# Fitting a nanobody to an acidic face of a copper chaperone

A surface that mixes carboxylates with aliphatic side chains poses a double problem: a partner must cover the hydrocarbon while leaving each charge with water or a polar counterpart. The target here, a copper chaperone from an Ignavibacteria bacterium, presents such a surface across its helices and adjoining loops.

Target sequence: MKTVLFLIDGMTCHHCVKAVESALKSIGIDNYSVQIGSASVTFDENLLDEETIAAAIEDEGYKVISTQVELGDLDDFQM

Starting nanobody: QVQLVESGGGLVQPGGSLRLSCVASGFTPGIYLDNWFRQAPGKEREFVAGVLSDTGKTYYADSVKGRFTVSRDDAKNTVYLQMNSLKPEDTGVYYCKRVNLEEETALWGQGTQVTVSS

Predicted starting complex, target first:
Amino acid sequence: MKTVLFLIDGMTCHHCVKAVESALKSIGIDNYSVQIGSASVTFDENLLDEETIAAAIEDEGYKVISTQVELGDLDDFQM
Amino acid sequence: QVQLVESGGGLVQPGGSLRLSCVASGFTPGIYLDNWFRQAPGKEREFVAGVLSDTGKTYYADSVKGRFTVSRDDAKNTVYLQMNSLKPEDTGVYYCKRVNLEEETALWGQGTQVTVSS
């Protein structure tokens, strides 16, 4: 599993959040947190990739302006 | 026996067109996300386009929007990539990948070479 933070331009309201959530669900993602301006998405990197996820978000009319891969740093803090 | 077989690659001049095919065989009925990826020598494999089997919704990388079209023919179990206005930077091996969204499995094809050169 891989977690990526997507920074998203063009999201201005709660309806935008629901649209992004629906797009993520449509490609089989069930572990996400979407806010105005961003989405944190956890997915299986053997099934999906961040470019496919970005394309699904952008199909709703928004622009992914950057991504940040989170490589298990939070797990290290839990020792 | 499940299998994905790409075809349709070749050598083409800049501004030309190619149509790639990915024939899926041995798959049971299901919900699939079918993708095209490409890899140029010395670069990472990158997403090109995708299509959902249940809704027909399509997705494109920014670098190919307006030039490439992904489509499905359900009767032939085939996914197509129509590539127009080809550029040298489109050169690479093109792979199809099928994700079974219900079983959470994925399969890659063997790839087909596309070369855009004058």

All structures and outcomes below are computed predictions, and none is a laboratory measurement. Numbering is sequential along each chain and follows no antibody scheme.

At the start, binder Leu33, Tyr59 and Leu101 gather around target Ile27, while CDR3 covers target Leu47. The binder's framework also takes part, with Phe37 against target Asp49 and Phe47 against target Glu51, Thr52 and Ala55. Each round modifies the incumbent, the best design so far, and substitutions are carried forward only when they improve on it.

## Round 1: Val99→Ile

Val99→Ile, in CDR3, is predicted to be tolerated, and the incumbent stays. Valine packs against target Leu47, whereas isoleucine only grazes Leu47 and Leu48, so the extra carbon apparently buys no closer fit.

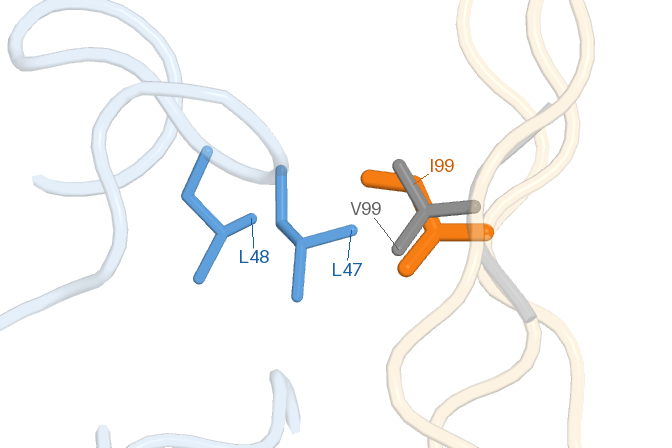
Val99→Ile beside target Leu47 and Leu48, with the old side chain gray, the new one orange and target residues blue. Here and below, any dashes link polar atoms that lie close in one sampled model; some don't hold up in repeat predictions, and the text doesn't count them.

## Round 2: Tyr32→Ile + Val99→Ile

Tyr32→Ile + Val99→Ile brings no predicted change and is not kept. Neither side chain at CDR1 position 32 has a lasting target contact. Ile99 now rests on target Leu47 as valine does, and binder Lys97 gains a salt bridge to target Asp49, without net benefit.

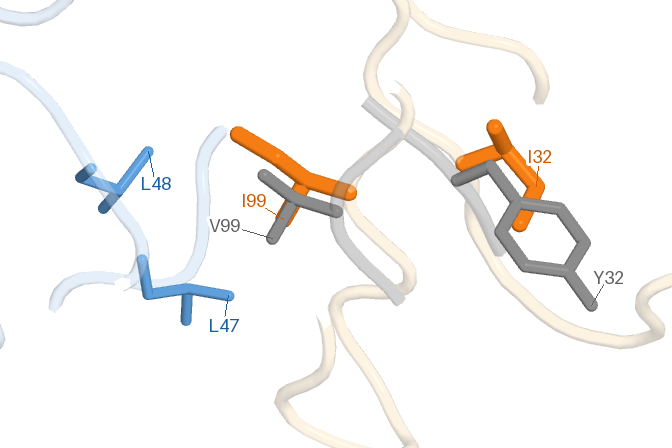
Tyr32→Ile + Val99→Ile, with target Leu47 and Leu48.

## Round 3: Leu52→Thr

Leu52→Thr, in CDR2, is predicted to be damaging. Leucine lies against target Ser26, while the variant cannot be placed reliably on the target. The shorter, more polar threonine may fail to span that gap.

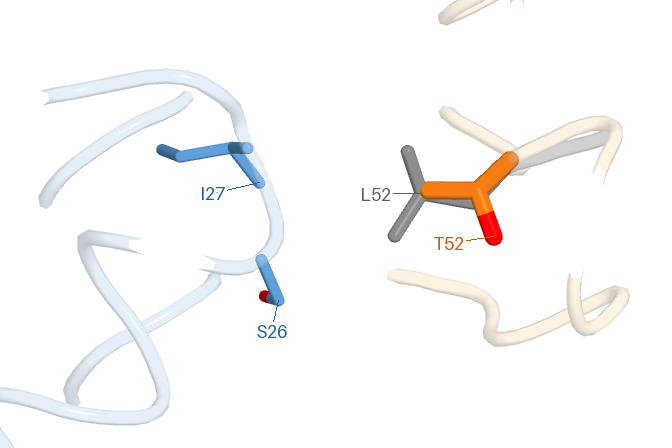
Leu52→Thr near target Ser26 and Ile27.

## Round 4: Thr58→Arg

Thr58→Arg, also in CDR2, is predicted to be neutral and is dropped. Both side chains merely brush target Asp59. No salt bridge forms, which suggests that added positive charge does little without a well-placed partner.

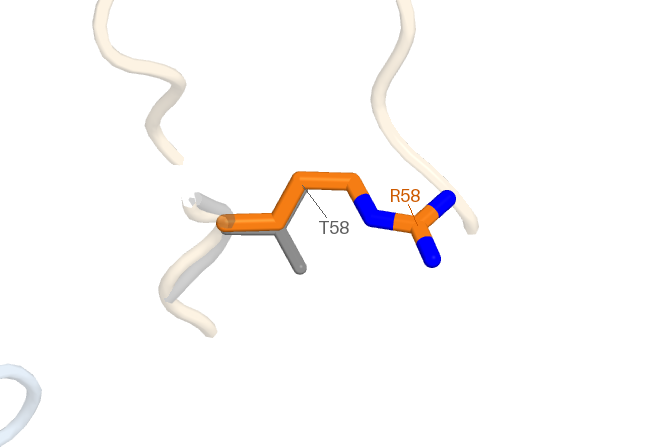
Thr58→Arg, with no target residue close enough to draw.

## Round 5: Tyr59→Met

Tyr59→Met is predicted to be tolerated, leaving the incumbent in place. The CDR2 tyrosine covers target Ile27, Ala55, Ala56 and Asp59. Methionine gives up Asp59 but keeps the nonpolar partners, and binder Leu52 picks up target Ile27. A flexible hydrophobic chain seems able to stand in for the ring.

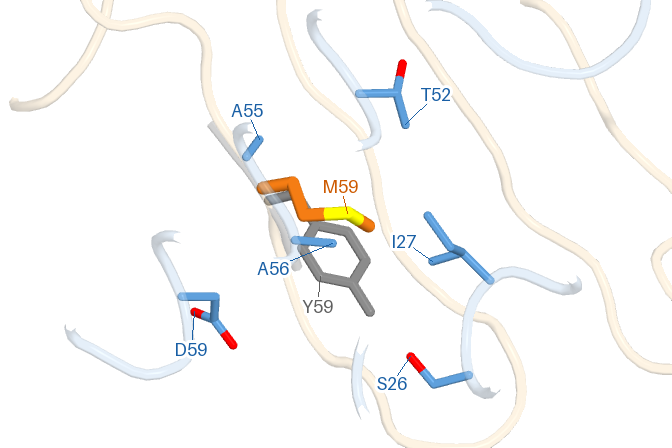
Tyr59→Met among target Ile27, Ala55, Ala56 and Asp59.

## Round 6: Glu104→Arg

Glu104→Arg, in CDR3, gives a predicted gain and enters the incumbent. Arginine keeps glutamate's packing against target Leu47 and adds a salt bridge to target Asp30. That pairing plausibly outweighs the contacts lost elsewhere: binder Lys57 stops packing against target Asp59, and binder Lys65 loses its salt bridge to target Glu58.

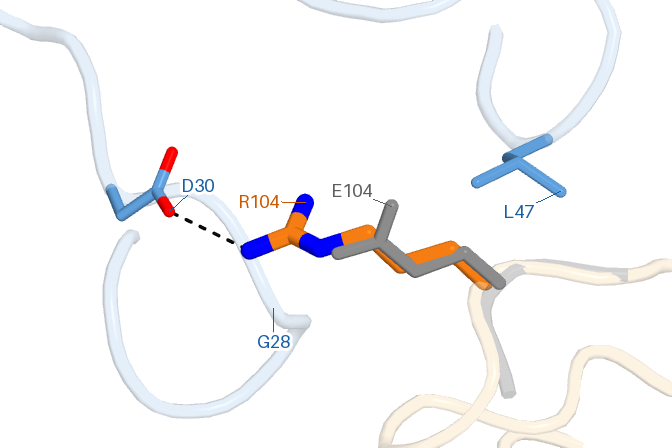
Glu104→Arg with target Gly28, Asp30 and Leu47.

## Round 7: Lys57→Asp + Tyr59→Leu

Lys57→Asp + Tyr59→Leu produces a large predicted loss. In the incumbent's CDR2, Lys57 pairs with target Asp59 and Glu60, and Tyr59 supplements its packing with a hydrogen bond to target Ser26. The variant has no dependable binding geometry. Repulsion between the new aspartate and the target's acids is a likely cause, though the leucine's share cannot be separated.

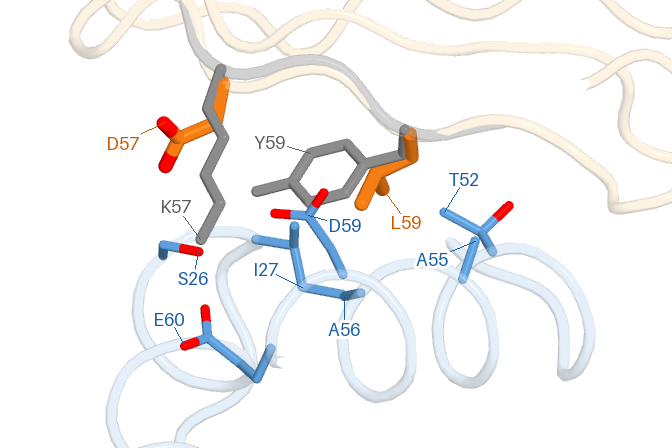
Lys57→Asp + Tyr59→Leu laid onto the earlier design's pose, near target Ile27, Asp59 and Glu60.

## Round 8: Val99→Ala + Ala106→Glu

Val99→Ala + Ala106→Glu is predicted to be severely damaging. Beforehand, these CDR3 residues face the same target loop, Val99 pressing on its Leu47 and Ala106 skimming its Asn46 and Leu47. Afterwards, the complex is too uncertain to read. Lost nonpolar cover, an added carboxylate near an acidic surface, or both could be responsible.

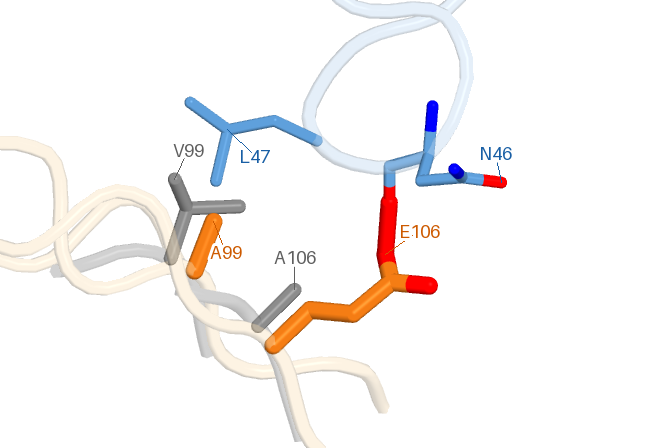
Val99→Ala + Ala106→Glu beside target Asn46 and Leu47.

## Round 9: Leu101→Lys

For Leu101→Lys, in CDR3, the result is a predicted loss. Leucine sits against target Ile27; lysine contacts target Ser26, Ile27 and Gly28 and hydrogen-bonds to the Ser26 backbone. These wider contacts do not explain the loss, although partly stripping water from a charged amine may be costly.

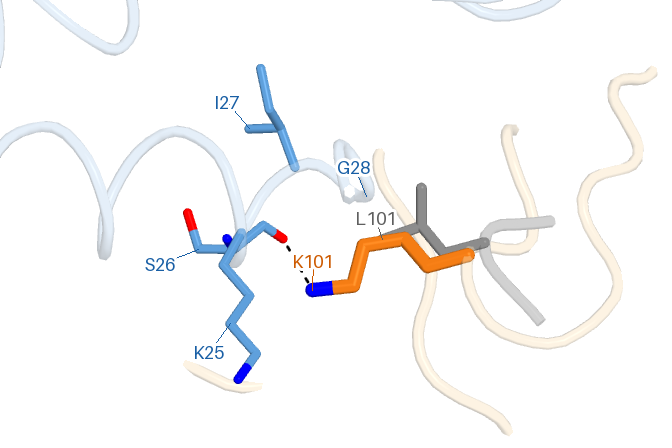
Leu101→Lys with target Lys25, Ser26, Ile27 and Gly28.

## Round 10: Leu101→Tyr

Leu101→Tyr is predicted to be strongly damaging. Leucine's contact with target Ile27 gives way to a complex with no well-defined arrangement. Taken with the lysine result, this suggests a preference for a compact aliphatic group over longer side chains with polar ends.

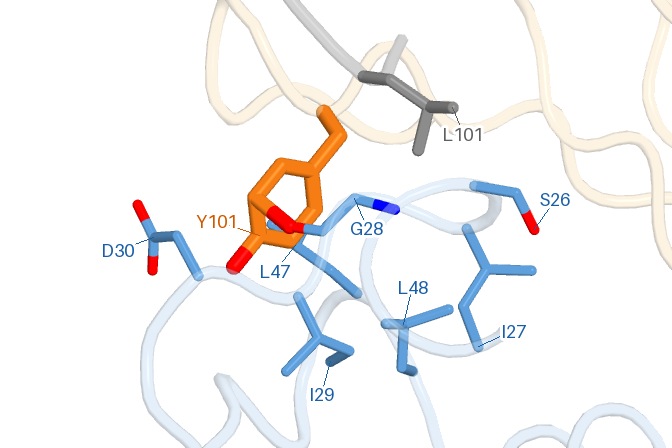
Leu101→Tyr near target Ser26 through Asp30, Leu47 and Leu48.

## Round 11: Tyr59→Asn + Arg104→Glu

Tyr59→Asn + Arg104→Glu leads to a large predicted loss. The incumbent uses Tyr59 to cover target Ile27, Ala55 and Ala56, and Arg104 to pair with target Asp30; the variant's contacts cannot be assigned. Restoring glutamate reverses an earlier gain, and asparagine is probably too small and polar for the patch, but it is not tested alone.

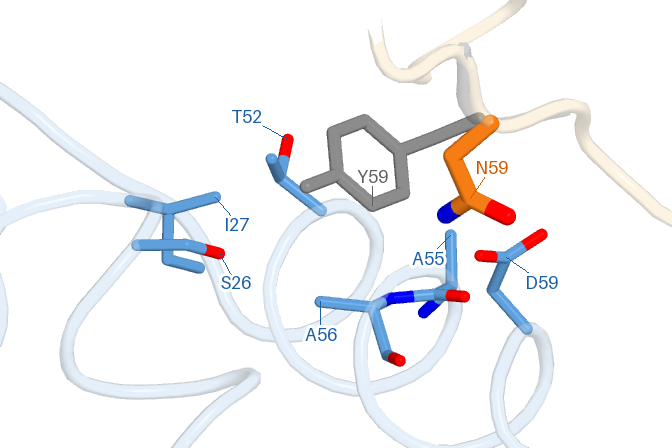
Tyr59→Asn laid onto the earlier design's pose, with target Ile27, Ala55, Ala56 and Asp59.

## Round 12: Ile31→Arg + Val99→Leu

Ile31→Arg + Val99→Leu is predicted to be advantageous, and both substitutions are carried forward. In CDR1, Arg31 lightly touches target Ser26, where isoleucine has no stable contact. Leu99 extends valine's packing from target Leu47 to Leu48, perhaps because it branches farther from the backbone than valine or isoleucine.

Meanwhile, binder Asn35 gains a hydrogen bond to target Thr52, and binder Lys97 loses one to the backbone of target Asn46. Neither substitution can take the credit alone.

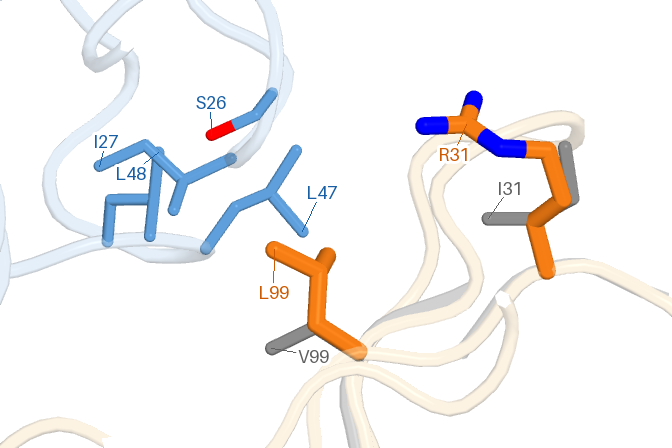
Ile31→Arg + Val99→Leu with target Ser26, Ile27, Leu47 and Leu48.

## Round 13: Lys97→Phe

Lys97→Phe, at the base of CDR3, causes a large predicted loss. Lysine donates a hydrogen bond to the backbone of target Leu47, while the variant finds no convincing fit. A phenyl ring cannot supply that bond, and its bulk may crowd the target loop.

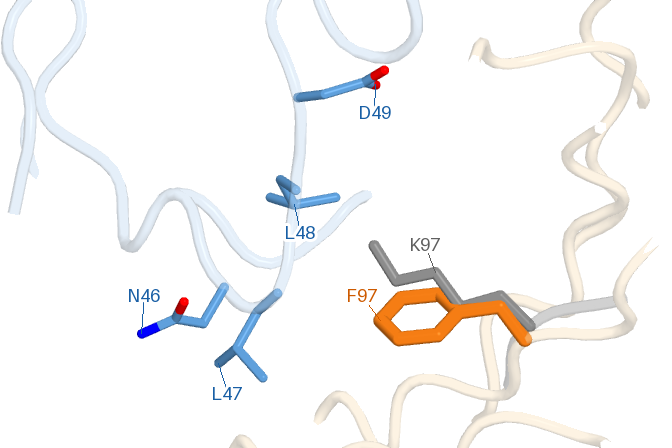
Lys97→Phe beside target Asn46, Leu47, Leu48 and Asp49.

## Round 14: Leu52→Phe + Arg104→Ser

Leu52→Phe + Arg104→Ser is predicted to be highly damaging. In the incumbent, Leu52 meets target Ser26, while Arg104 pairs with target Asp30, lies along target Leu47 and hydrogen-bonds to the backbone of target Gly28. The variant's placement is uncertain. Serine lacks arginine's reach and charge, and phenylalanine may fit poorly, so either could contribute.

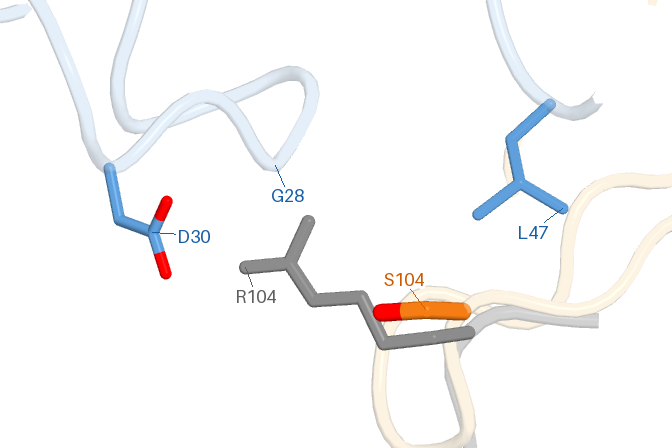
Arg104→Ser laid onto the earlier design's pose, with target Gly28, Asp30 and Leu47.

## Round 15: Asn35→Gln

Asn35→Gln, in CDR1, yields a predicted gain and a new incumbent. Both amides hydrogen-bond to target Thr52, so the contacts alone do not account for the difference. The extra methylene may let the same bond form with better geometry.

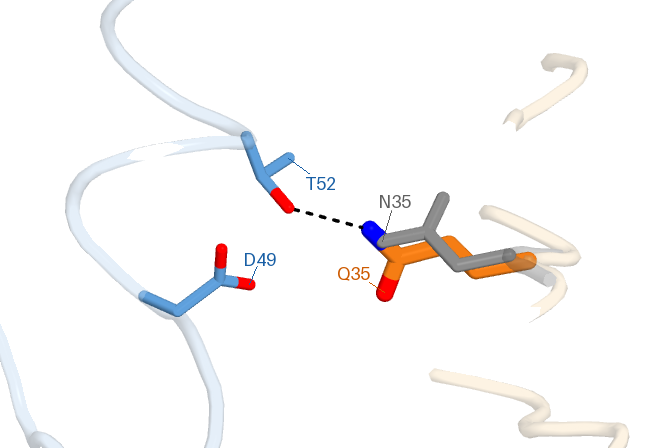
Asn35→Gln near target Asp49 and Thr52.

## Round 16: Arg104→Lys

Arg104→Lys is predicted to be tolerated, and arginine stays. In this incumbent, arginine makes only glancing contact with target Asp30 and Leu47. Lysine forms a salt bridge to Asp30 and a hydrogen bond to the backbone of target Gly28, yet fares no better. Either cation appears to serve.

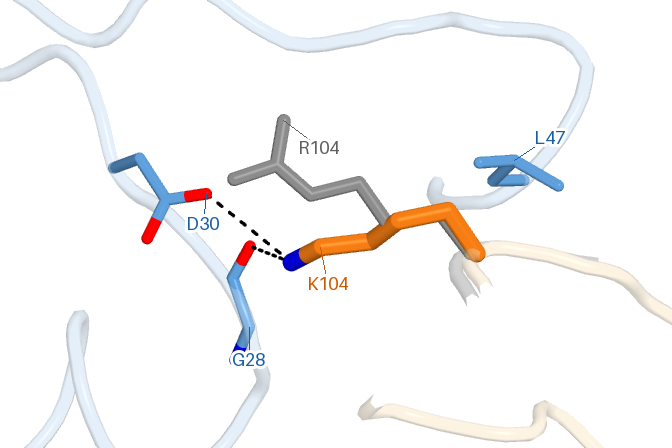
Arg104→Lys with target Gly28, Asp30 and Leu47.

## Round 17: Pro29→Leu

Pro29→Leu leaves the prediction essentially unchanged and is not adopted. Neither residue at this CDR1 position engages the target consistently, so the added hydrocarbon presumably has nothing to cover.

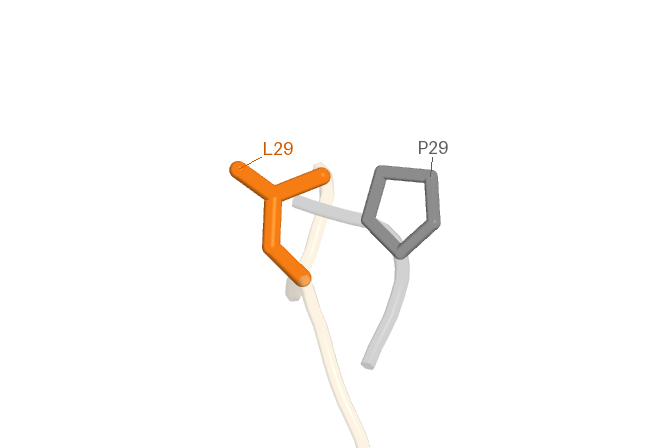
Pro29→Leu, with no target residue near enough to show.

## Round 18: Asn100→Asp

Asn100→Asp, in CDR3, is predicted to be neutral, so the incumbent stands. Neither the amide nor the acid holds a target contact. Binder Arg31 loses the hydrogen bond it now makes to the backbone of target Ser26, at no evident cost.

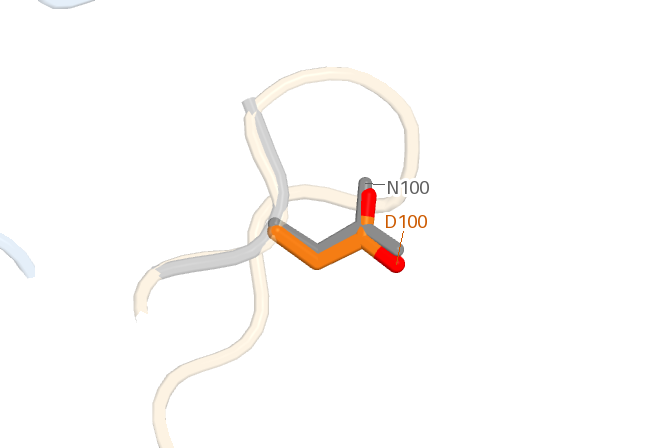
Asn100→Asp, with no target residue within drawing range.

## Round 19: Lys97→Arg

Lys97→Arg is predicted to be damaging. Arginine retains lysine's hydrogen bond to the backbone of target Leu47, packs against that residue and also bonds to the backbone of target Asn46. Nothing in these contacts explains the loss. As with phenylalanine, a broad planar group may be harder to accommodate than lysine's slender chain.

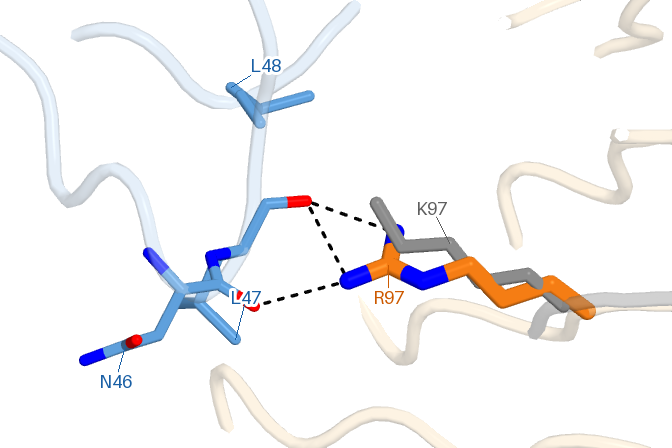
Lys97→Arg beside target Asn46, Leu47 and Leu48.

## Ile31→Arg + Asn35→Gln + Val99→Leu + Glu104→Arg

The best design overall is the incumbent from round 15, which carries these four substitutions. It represents a large predicted gain over the start, and its interface is modelled with moderate confidence.

Final sequence: QVQLVESGGGLVQPGGSLRLSCVASGFTPGRYLDQWFRQAPGKEREFVAGVLSDTGKTYYADSVKGRFTVSRDDAKNTVYLQMNSLKPEDTGVYYCKRLNLEERTALWGQGTQVTVSS

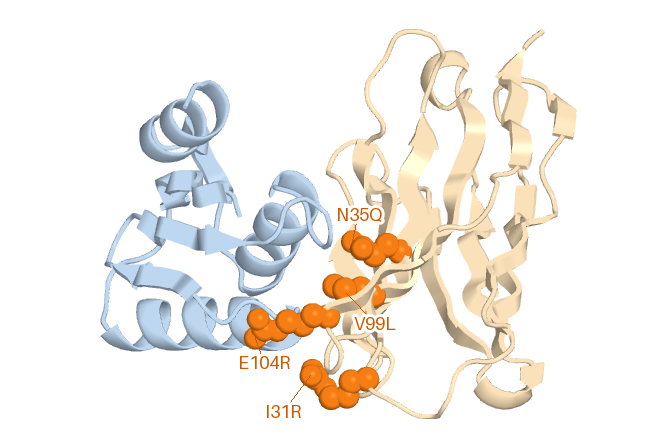
The final complex, with the target pale blue, the binder pale orange and side chains that differ from the start as orange spheres.

## What this target asks of a binder

The predictions favor well-fitted nonpolar cover in two places. Around target Ile27 and the helix bearing Ala55, it comes from binder Leu33, Phe47, Leu101 and Tyr59, for which methionine is an acceptable alternative. Over target Leu47 and Leu48, it comes from binder Leu99, with Phe37 nearby against target Asp49.

Among the binder's polar groups, the preferred choices are lysine at 97 for the backbone of target Leu47 and glutamine at 35 for target Thr52. Binder Arg31 reaches the backbone of target Ser26, though its separate value is unknown. Cations complement the acids: binder Lys57 meets target Asp59 and Glu60, and binder Lys65 meets target Glu58. Arginine or lysine is favored at binder position 104, near target Asp30, and leucine at 52, although neither position holds a firm contact in the final model.

On the binder, the predictions argue against threonine at 52, phenylalanine or arginine at 97, and lysine or tyrosine at 101. Acids at 57, 104 and 106 also look unwise, though the evidence for 57 and 106 comes only from paired substitutions. Extra contacts alone are a poor guide here, since a side chain can touch more of the target and still bring a predicted loss.